# Reworking a minibinder against a TIGR02757 family protein

The target is a TIGR02757 family protein from Bacteria candidate phyla.

Target sequence: MAGFDPRRDAGAFAAFRYRFNRPRDLVAFCIATRDLLARHGTLEKCFLAGDGDGRGPIGPALERFVHAFLDADLREVFPRGRLSRGYRHLFPLPSAGGPCKRLHLFLRWVVRREPPDFGLWASVSPSRLLIPVDTHVENMSRAIGLTRRRSRTWRMVEEITRRLARIDPADPVKYDFALCHKRMSGDCRDRRDRVVCGPCGLRGVCRHWRGHRA

Starting binder sequence: MRVDAILERFDEMVDEISEDADDDDRPYVEILRALVRYARRRPRDSSNDKDIENFIVNILLIISWLFFS

The two are predicted to dock like this:
């Protein structure tokens, strides 16, 4: 990444097409990353440069990290200065109010040291992370009372995470895997099911179980 | 810092992505596997190990975008 040259290396992406993205979006990502690595040395240092004393809420730090990529000089790829929809899609802004699942997932991977996470960013505390919310985490969280919100938003992400932090303030997102995988593994069908729900340790607080039992 | 452990966890992540991949995703899974092989073949010293870690961070950012939107 540090040695990326658009003219030499862009051909590697020539056949790339995925959803909203085209080869130029990957070239743009590589250019932005190369320039940030040249400026900061690592992406961890890039993140920390926008993170004040490292003790505040994660949202503002993520906002500035995302802006580092959105504000990169990409005129070689986007000569009129307007970023493609695909490139902007890579980098949702916390301030836009969406759940920003991919940013939280990325941070979880690089910050948390416990498997399956990588623990590559030692200078960021896991206590500051917000849980990446997908359909599985949302549905399970609503079922067991971690949220009453109906829309998958930044505020829902914060609410779920704050309630998990009451259990483990040092590592509030450690339950992400359990919440997501319980349905995927067949241990939760996201509905009342006597065979599956009978042995479930969460049935006492679960709205699927409690709502149908009498 | 244990680059071998990091690469092993990355292999596990790629295996999970591969199990869920459709035909449109398969060329990108093959690219991810090639990237791991490239990283494993690098000489092991403090400079190259740091470069491998940074490489994995960059790939994790791309993976979050491609496979977890």
């Amino acid at each position: 990444m540090a040695g990326f040259d658009p003219r030499r290396d862009a051909g590697a992406f020539a056949a790339f097409r995925y959803r909203f993205n085209r080869p130029r979006d990957l070239v743009a990502f590589c250019i932005a990353t190369r320039d940030l690595l040249a400026r900061h040395g690592t992406l961890e240092k890039c993140f920390l440069a926008g993170d004040g004393d490292g003790r505040g809420p994660i949202g503002p730090a993520l906002e500035r990290f995302v802006h580092a990529f959105l504000d990169a000089d990409l005129r070689e790829v986007f000569p009129r200065g307007r970023l493609s929809r695909g490139y902007r899609h890579l980098f949702p802004l916390p301030s836009a109010g969406g759940p920003c699942k991919r940013l939280h997932l990325f941070l979880r991977w690089v910050v948390r040291r416990e498997p399956p996470d990588f623990g590559l960013w030692a200078s960021v505390s896991p206590s500051r992370l917000l849980i990446p919310v997908d359909t599985h985490v949302e549905n399970m969280s609503r079922a067991i009372g971690l949220t009453r919100r109906r829309s998958r938003t930044w505020r829902m992400v914060e609410e779920i995470t704050r309630r998990l932090a009451r259990i483990d303030p040092a590592d509030p997102v450690k339950y992400d895997f359990a919440l997501c995988h319980k349905r995927m593994s067949g241990d939760c069908r996201d509905r009342r099911d006597r065979v599956v729900c009978g042995p479930c340790g969460l049935r006492g607080v679960c709205r699927h179980w409690r709502g149908h039992r009498a | 810092m244990r680059v071998d452990a990091i690469l092993e966890r990355f292999d596990e992540m790629v295996d999970e992505i591969s199990e869920d991949a459709d035909d449109d995703d398969r060329p990108y899974v093959e690219i991810l596997r090639a990237l791991v092989r490239y990283a494993r073949r690098r000489p092991r010293d403090s400079s190259n190990d740091k470069d491998i870690e940074n490489f994995i961070v960059n790939i994790l950012l791309i993976i979050s975008w491609l496979f977890f939107s």

Everything below, structures and binding outcomes alike, comes from computational prediction and not from measurement.

## Step 1: L66K

Leu66 sits near the end of the binder's third helix. Its side chain rests against the target's Phe16 and Tyr18, and its backbone hydrogen-bonds to Tyr18. The mutation puts a lysine there.

Swap in L66K and the binder ends up far weaker, by prediction. The parent sequence stays as it was. The model finds no reliable placement for the variant, so there are no new contacts to read. A likely reason is that a charged side chain is a poor match for two aromatic rings.

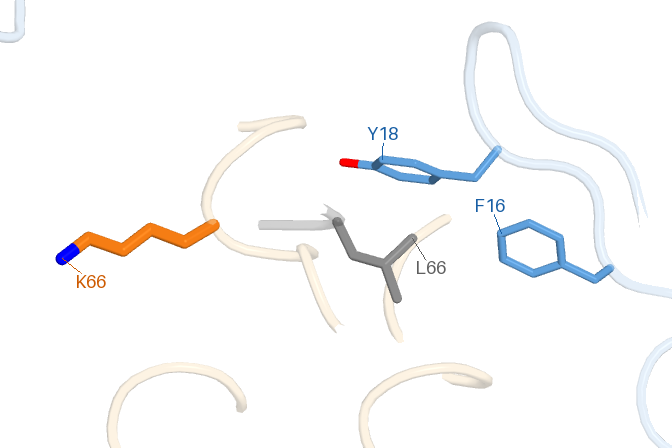
Close-up of L66K, laid onto the earlier design's pose, with the old side chain in gray, the new one in orange and the target's Phe16 and Tyr18 in blue. The close-ups each come from a single predicted structure, whose polar contacts are dashed; the text counts only contacts that most of the models share.

## Step 2: I6V/L66D/F68S

Three binder residues change. Ile6, in the first helix, leans on the target's Leu120. Leu66 is back in its original form, touching Phe16 and Tyr18. Phe68, in the tail after the third helix, covers the target's Leu105 and Trp109.

Bearing the I6V/L66D/F68S substitutions, the binder is predicted to bind the target far less strongly, and the parent sequence is kept. Again the pose is too uncertain to interpret. I6V is a mild change, while the other two replace greasy side chains with a charged one and a small polar one. That probably costs hydrophobic contact, though the shares can't be separated.

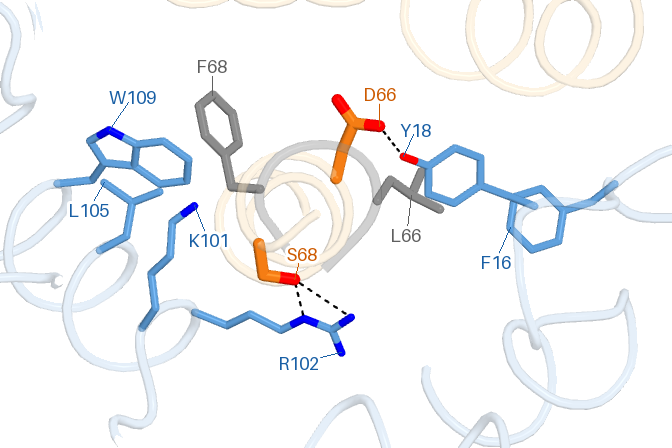
Close-up of L66D and F68S, with the target's Phe16, Tyr18, Lys101, Arg102, Leu105 and Trp109.

## Step 3: F10E/S64Q

Phe10, in the binder's first helix, lies against the target's Phe118. Ser64, in the third helix, touches the target's Arg102 and Trp109. Here they become glutamate and glutamine.

For F10E/S64Q, the model expects binding to fall sharply. The parent sequence carries on, and the variant's own contacts can't be trusted. Glutamate swaps an aromatic contact for a negative charge, and glutamine is bulkier than serine. Either could plausibly hurt, and nothing here tells them apart.

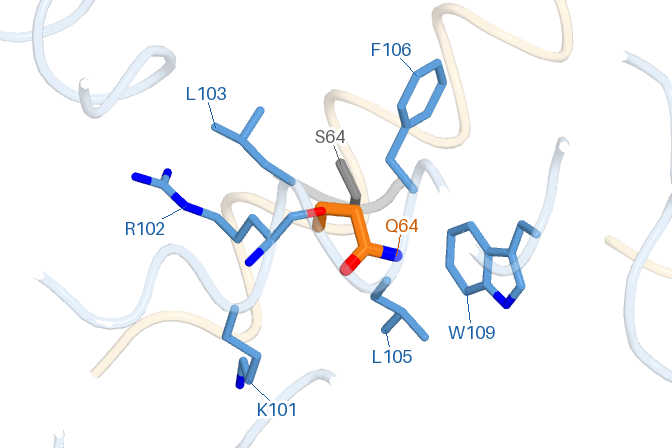
Close-up of S64Q, with the target's Arg102, Phe106 and Trp109 among the residues drawn.

## Step 4: M13F/D20E

Met13, in the binder's first helix, nestles against the target's Trp109 and Phe118. Asp20, further along that helix, has no steady contact with the target. The mutations bring in a phenylalanine and a slightly longer acid.

The double mutant is predicted to associate less readily with the target than the parent sequence, which therefore stays in place. No dependable pose emerges. Phenylalanine is still hydrophobic, so lost greasiness is not the obvious problem; its rigid ring may simply fit less well than methionine's flexible chain.

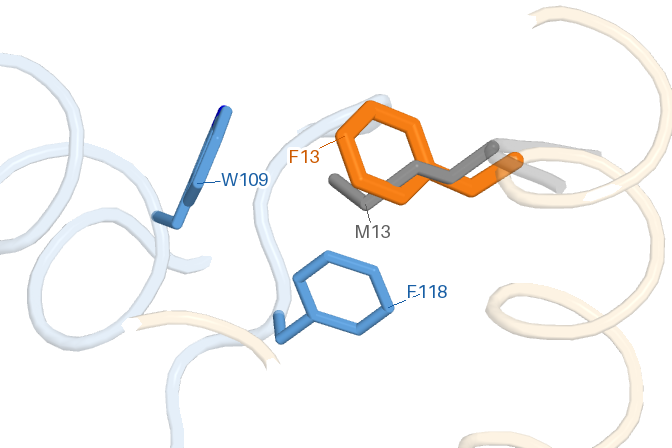
Close-up of M13F, with the target's Trp109 and Phe118.

## Step 5: F68Y/S69N

Both mutations fall in the binder's tail. Phe68 covers the target's Leu105 and Trp109, and Ser69 hydrogen-bonds to the target's Arg19. Tyrosine and asparagine replace them.

Swap in F68Y/S69N and the binder ends up a stronger binder, the model predicts. This variant becomes the new parent sequence. Tyr68 keeps both hydrophobic contacts, and its backbone now hydrogen-bonds to the target's Lys101. Asn69 rests on Arg19, with hydrogen bonds to Lys101 (through its backbone) and Arg102. The likely gain is extra polar contact without giving up the aromatic ring, although the pair was tested only together.

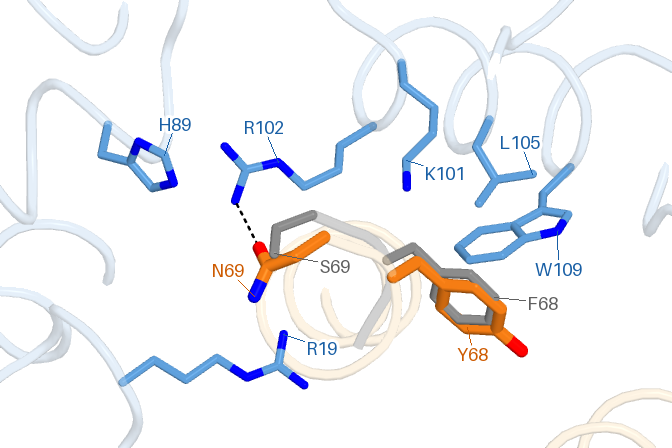
Close-up of F68Y and S69N, with the target's Arg19, Lys101, Arg102, Leu105 and Trp109 among the residues drawn.

## Step 6: R9F/S64P

Arg9, in the binder's first helix, lies against the target's Pro115 and Phe118, and its side chain hydrogen-bonds to the backbone of Asp117. Ser64 still touches Arg102 and Trp109. They become phenylalanine and proline.

Bearing the R9F/S64P substitutions, the binder is expected to bind the target far less strongly, so the parent sequence remains. The variant has no trustworthy pose. Phenylalanine cannot make arginine's side-chain hydrogen bond, and proline tends to disrupt a helix. Both are plausible culprits.

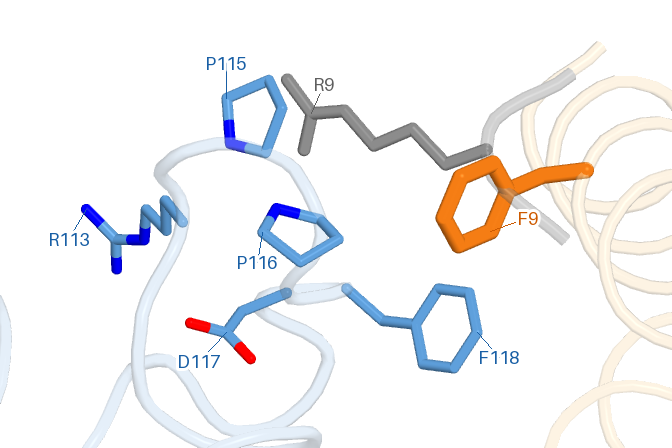
Close-up of R9F, with the target's Arg113, Pro115, Pro116, Asp117 and Phe118.

## Step 7: F10L

Phe10 returns, this time alone. It still lies against the target's Phe118, and leucine takes its place.

For F10L, the model expects binding to rise, and the variant becomes the parent sequence. Leu10 keeps the contact with Phe118. Elsewhere, the binder's Ile31 gains the target's Phe16, while the tail rearranges: Tyr68's backbone hydrogen bond moves from Lys101 to Arg102, and Asn69 loses its contacts with Arg19 and Lys101. Perhaps the smaller hydrophobic side chain fits more easily, but the contacts alone don't settle it.

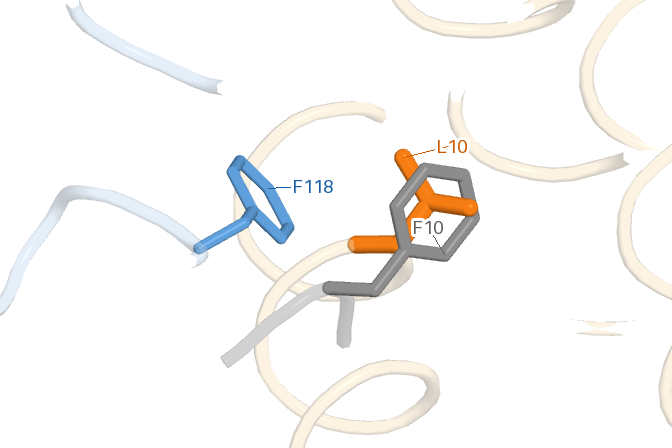
Close-up of F10L, with the target's Phe118.

## Step 8: M13K/E30S/N54V

Met13 touches the target's Trp109 and Phe118. Glu30, in the binder's second helix, has no steady contact. Asn54, in the third, rests on the target's Thr42. The replacements are lysine, serine and valine.

The triple mutant is predicted to associate far less readily with the target than the parent sequence, which is retained. The model can't place it reliably. Lysine brings charge to a spot facing two aromatic residues, a likely problem, but the other two mutations may contribute.

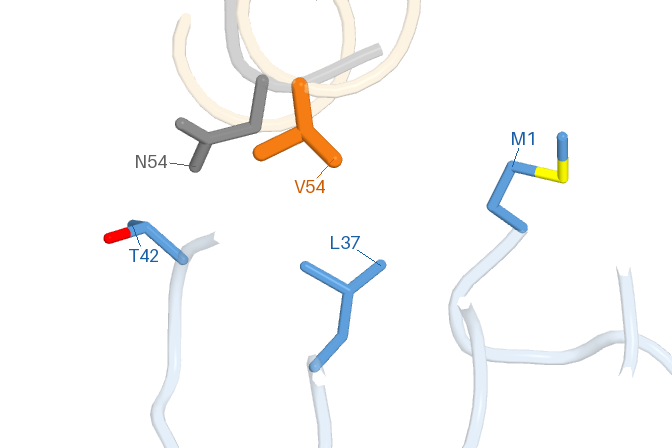
Close-up of N54V, with the target's Met1, Leu37 and Thr42.

## Step 9: V57L

Val57, in the middle of the binder's third helix, is surrounded by the target's Leu43, Phe106, Val110, Leu120 and Trp121. Leucine is just one carbon larger.

Swap in V57L and the binder ends up a much weaker binder, according to the model. The parent sequence is unchanged, and the variant's pose is unreliable. Since leucine is just as greasy as valine, size is the likelier issue: this crowded spot may have no room for more.

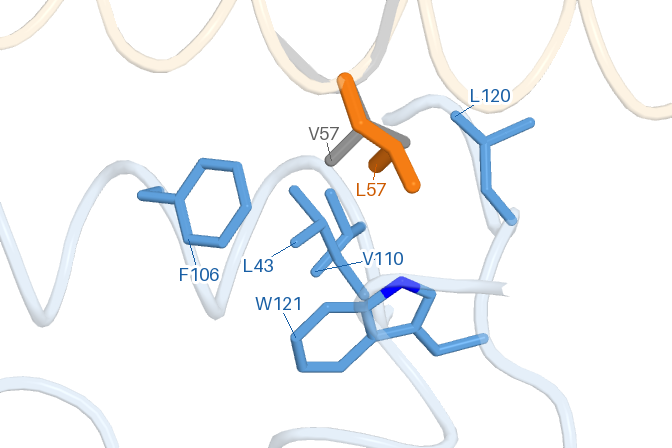
Close-up of V57L, with the target's Leu43, Phe106, Val110, Leu120 and Trp121.

## Step 10: R9I/N54W

In the current parent, the binder's Arg9 touches the target's Pro116 and Phe118 and hydrogen-bonds to the backbone of Pro116. Asn54 rests on Thr42. Isoleucine and tryptophan replace them.

Bearing the R9I/N54W substitutions, the binder is predicted to bind the target far less strongly. The parent sequence stands, with no clear pose for the variant. Isoleucine, like the phenylalanine tried earlier, can't supply arginine's hydrogen bond. Tryptophan is also much larger than asparagine, so the blame stays shared.

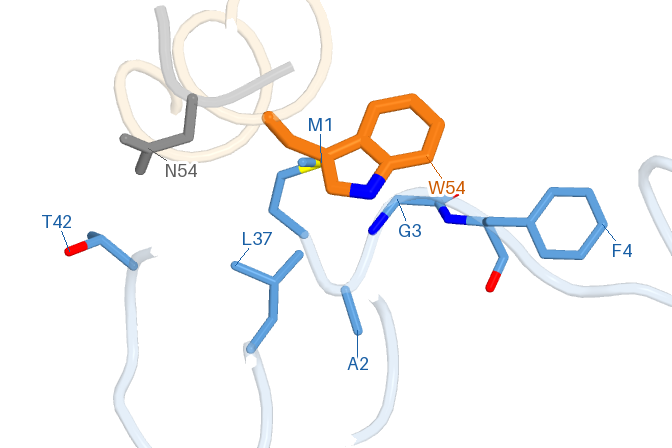
Close-up of N54W, laid onto the earlier design's pose, with the target's Met1, Leu37 and Thr42 among the residues drawn.

## Step 11: I6V/L10F

Ile6 leans on the target's Leu120, and Leu10 on Phe118. This variant trims the first to valine and restores the phenylalanine at position 10.

For I6V/L10F, the model expects binding to fall, so the parent sequence holds its place. Val6 touches both Phe118 and Leu120, and Phe10 still meets Phe118. Yet Ile31 loses Phe16, and Tyr68 loses its backbone hydrogen bond to Arg102. The result agrees with the earlier preference for leucine at position 10, though I6V may share the cost.

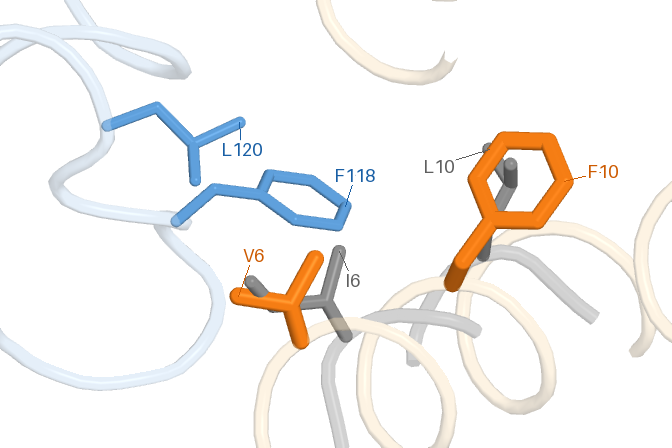
Close-up of I6V and L10F, with the target's Phe118 and Leu120.

## Step 12: E30D

Glu30, in the binder's second helix, has no steady contact with the target. Aspartate keeps the charge on a shorter side chain.

The variant is predicted to associate about as readily as the parent sequence, which is kept. Asp30 makes no steady contact either. The binder's Trp65 loses its contacts with the target's Phe29 and Phe91, without a clear predicted penalty. A like-for-like change away from the target would be expected to matter little.

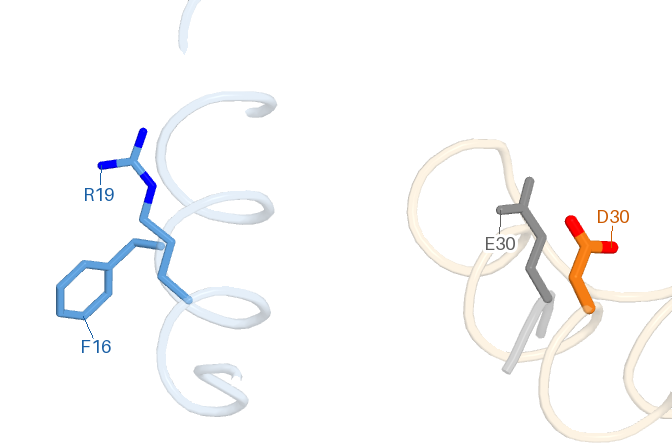
Close-up of E30D, with the target's Phe16 and Arg19.

## Step 13: V57A/W65V

Val57 is back in its crowded spot among Leu43, Phe106, Val110, Leu120 and Trp121. Trp65, later in the same helix, touches the target's Phe29, Leu90 and Phe91, and its side chain hydrogen-bonds to the backbone of Leu90. Both residues shrink, to alanine and valine.

Swap in V57A/W65V and the binder ends up stronger, by the model's estimate. It becomes the new parent sequence. Ala57 makes only light contact with the same five residues. Val65 keeps Phe29 and Leu90, and its backbone hydrogen-bonds to Arg102. Nearby, the binder's Tyr28 reaches Leu26, while Asn58 and Leu61 reach Leu43. Smaller side chains may let the helix settle closer, but the two effects can't be divided.

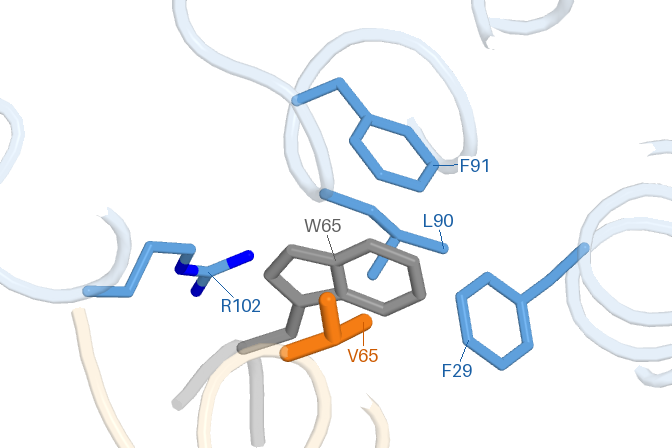
Close-up of W65V, with the target's Phe29, Leu90, Phe91 and Arg102.

## Step 14: Y28H/L66I/F67Y

Tyr28, in the binder's second helix, touches the target's Phe16, Tyr18 and Leu26. Leu66 now holds Tyr18 through a backbone hydrogen bond, and Phe67 grazes Tyr18. They become histidine, isoleucine and tyrosine.

Bearing the Y28H/L66I/F67Y substitutions, the binder is expected to bind the target far less strongly, and the parent sequence survives. His28 keeps Phe16 but trades Tyr18 and Leu26 for Arg19. Ile66 touches Leu26 without the backbone hydrogen bond, and Tyr67 only grazes Phe16 and Arg19. Arg9, Ser64 and Tyr68 each lose a contact too. Lost hydrophobic contact at position 28 probably contributes.

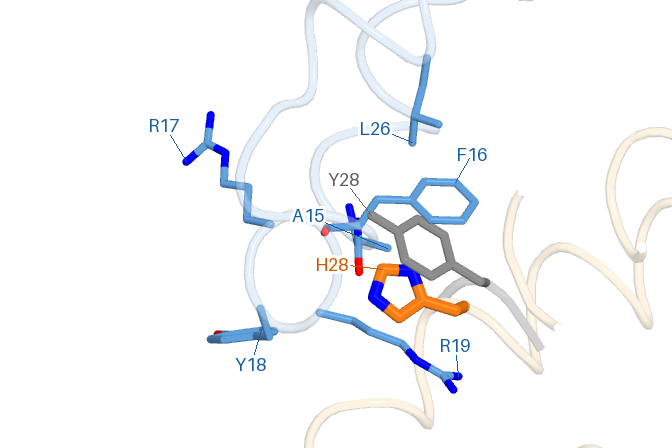
Close-up of Y28H, with the target's Phe16, Tyr18, Arg19 and Leu26 among the residues drawn.

## Step 15: Y28Q/L66T

The same two binder positions change again: Tyr28, against Phe16, Tyr18 and Leu26, becomes glutamine, and Leu66, bonded to Tyr18 through its backbone, becomes threonine.

For Y28Q/L66T, the model expects binding to fall, so the parent sequence is kept. Gln28 retains only Phe16, and Thr66 lightly brushes Tyr18 and Leu26. Ser64 and Tyr68 also lose their contacts with Arg102. Two more polar side chains are probably a poor trade here.

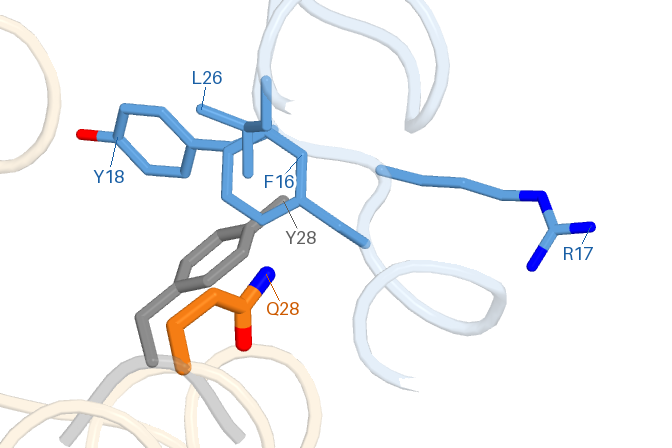
Close-up of Y28Q, with the target's Phe16, Arg17, Tyr18 and Leu26.

## Step 16: D20E

Asp20, earlier paired with M13F, now changes alone. It has no steady contact with the target, and glutamate keeps its charge.

The variant is predicted to associate about as readily as the parent sequence, which remains. Glu20 makes no steady contact either. This hints that M13F did most of the harm in the earlier pair, although the surrounding sequence has changed since.

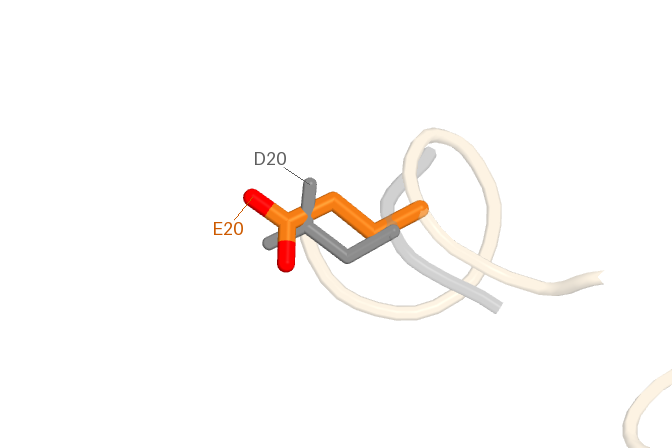
Close-up of D20E, with no target residue near enough to be drawn.

## Step 17: R2K/K50E/I56K

Arg2, near the start of the binder, hydrogen-bonds through its side chain to the backbone of the target's Gly119. Lys50, in the third helix, grazes Glu44 and Leu120, and Ile56 rests on Leu120. The replacements are lysine, glutamate and lysine.

Swap in R2K/K50E/I56K and the binder ends up much weaker, by prediction. The parent sequence continues, and no pose can be relied on. K50E puts a negative charge near the target's own Glu44, and I56K puts a charge against a leucine. Both look unfavorable, but neither is isolated.

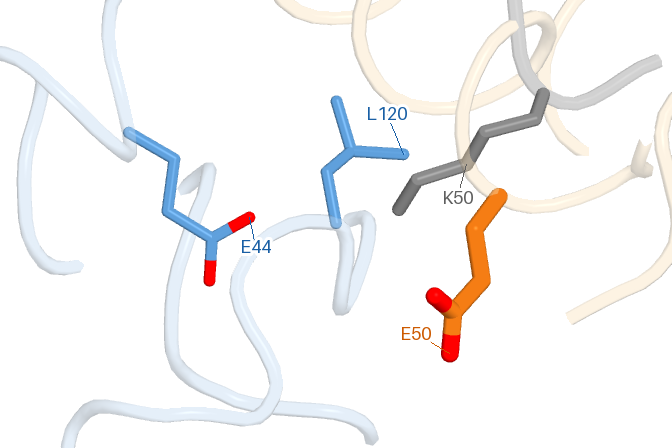
Close-up of K50E, laid onto the earlier design's pose, with the target's Glu44 and Leu120.

## Step 18: I6L/E53K/N58D

Ile6 touches the target's Phe118 and Leu120. Glu53, in the binder's third helix, lies against Leu120, and Asn58 against Leu43. They become leucine, lysine and aspartate.

Bearing the I6L/E53K/N58D substitutions, the binder is predicted to bind the target more strongly, and it becomes the parent sequence. Leu6 and Lys53 keep their predecessors' contacts, while Asp58 only skims Leu37 and Leu43. Ile31 gains Phe13, and Ile56 gains Phe118. These small shifts don't clearly explain the improvement or show which mutation matters.

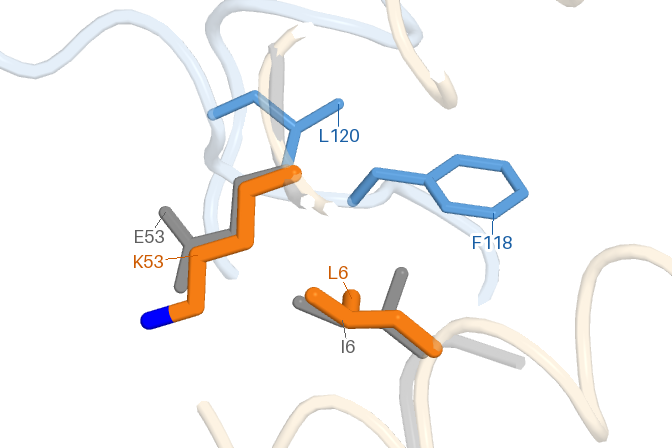
Close-up of I6L and E53K, with the target's Phe118 and Leu120.

## The final design

The last variant is the best overall. It carries I6L, F10L, E53K, V57A, N58D, W65V, F68Y and S69N, and is predicted to bind far more strongly than the starting design, with a confidently modelled interface.

Final binder sequence: MRVDALLERLDEMVDEISEDADDDDRPYVEILRALVRYARRRPRDSSNDKDIKNFIADILLIISVLFYN

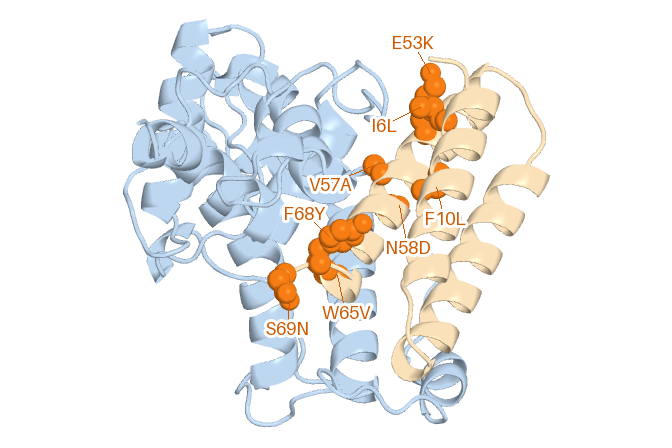
The whole final complex, with the target in pale blue, the binder in pale orange and the side chains that differ from the start as orange spheres.

## What this target wants from a binder

The predictions favor a greasy face on the binder's first and third helices, set against the target's Phe106, Trp109, Phe118 and Leu120. In the first helix, leucine at position 10 has the clearest support, and methionine looks best at 13. Leucine at 6 arrived with other mutations, so its value is less certain. Arginine at 9 seems worth keeping for its hydrogen bond to the target's backbone; both hydrophobic replacements came out far weaker, though each had a partner.

In the third helix, size matters as much as greasiness. Position 57 does not tolerate leucine, and alanine does well there alongside valine at 65. Leucine at 66 outperforms everything tried, most clearly lysine. Leu60, Leu61 and Ile63 also line the modelled interface, but were never tested.

At the edges, Tyr28 appears to suit the patch formed by Phe16, Tyr18 and Leu26, and an aromatic residue at 68 covers Leu105 and Trp109 while the tail adds polar contacts. Positions 20 and 30 accept a swap between acids with little predicted effect.

What to avoid, on this evidence, is charge facing the hydrophobic surface, extra bulk where the helix is already crowded, and the loss of side chains that bond to the target's backbone. Where mutations traveled together, these remain leads to test one at a time.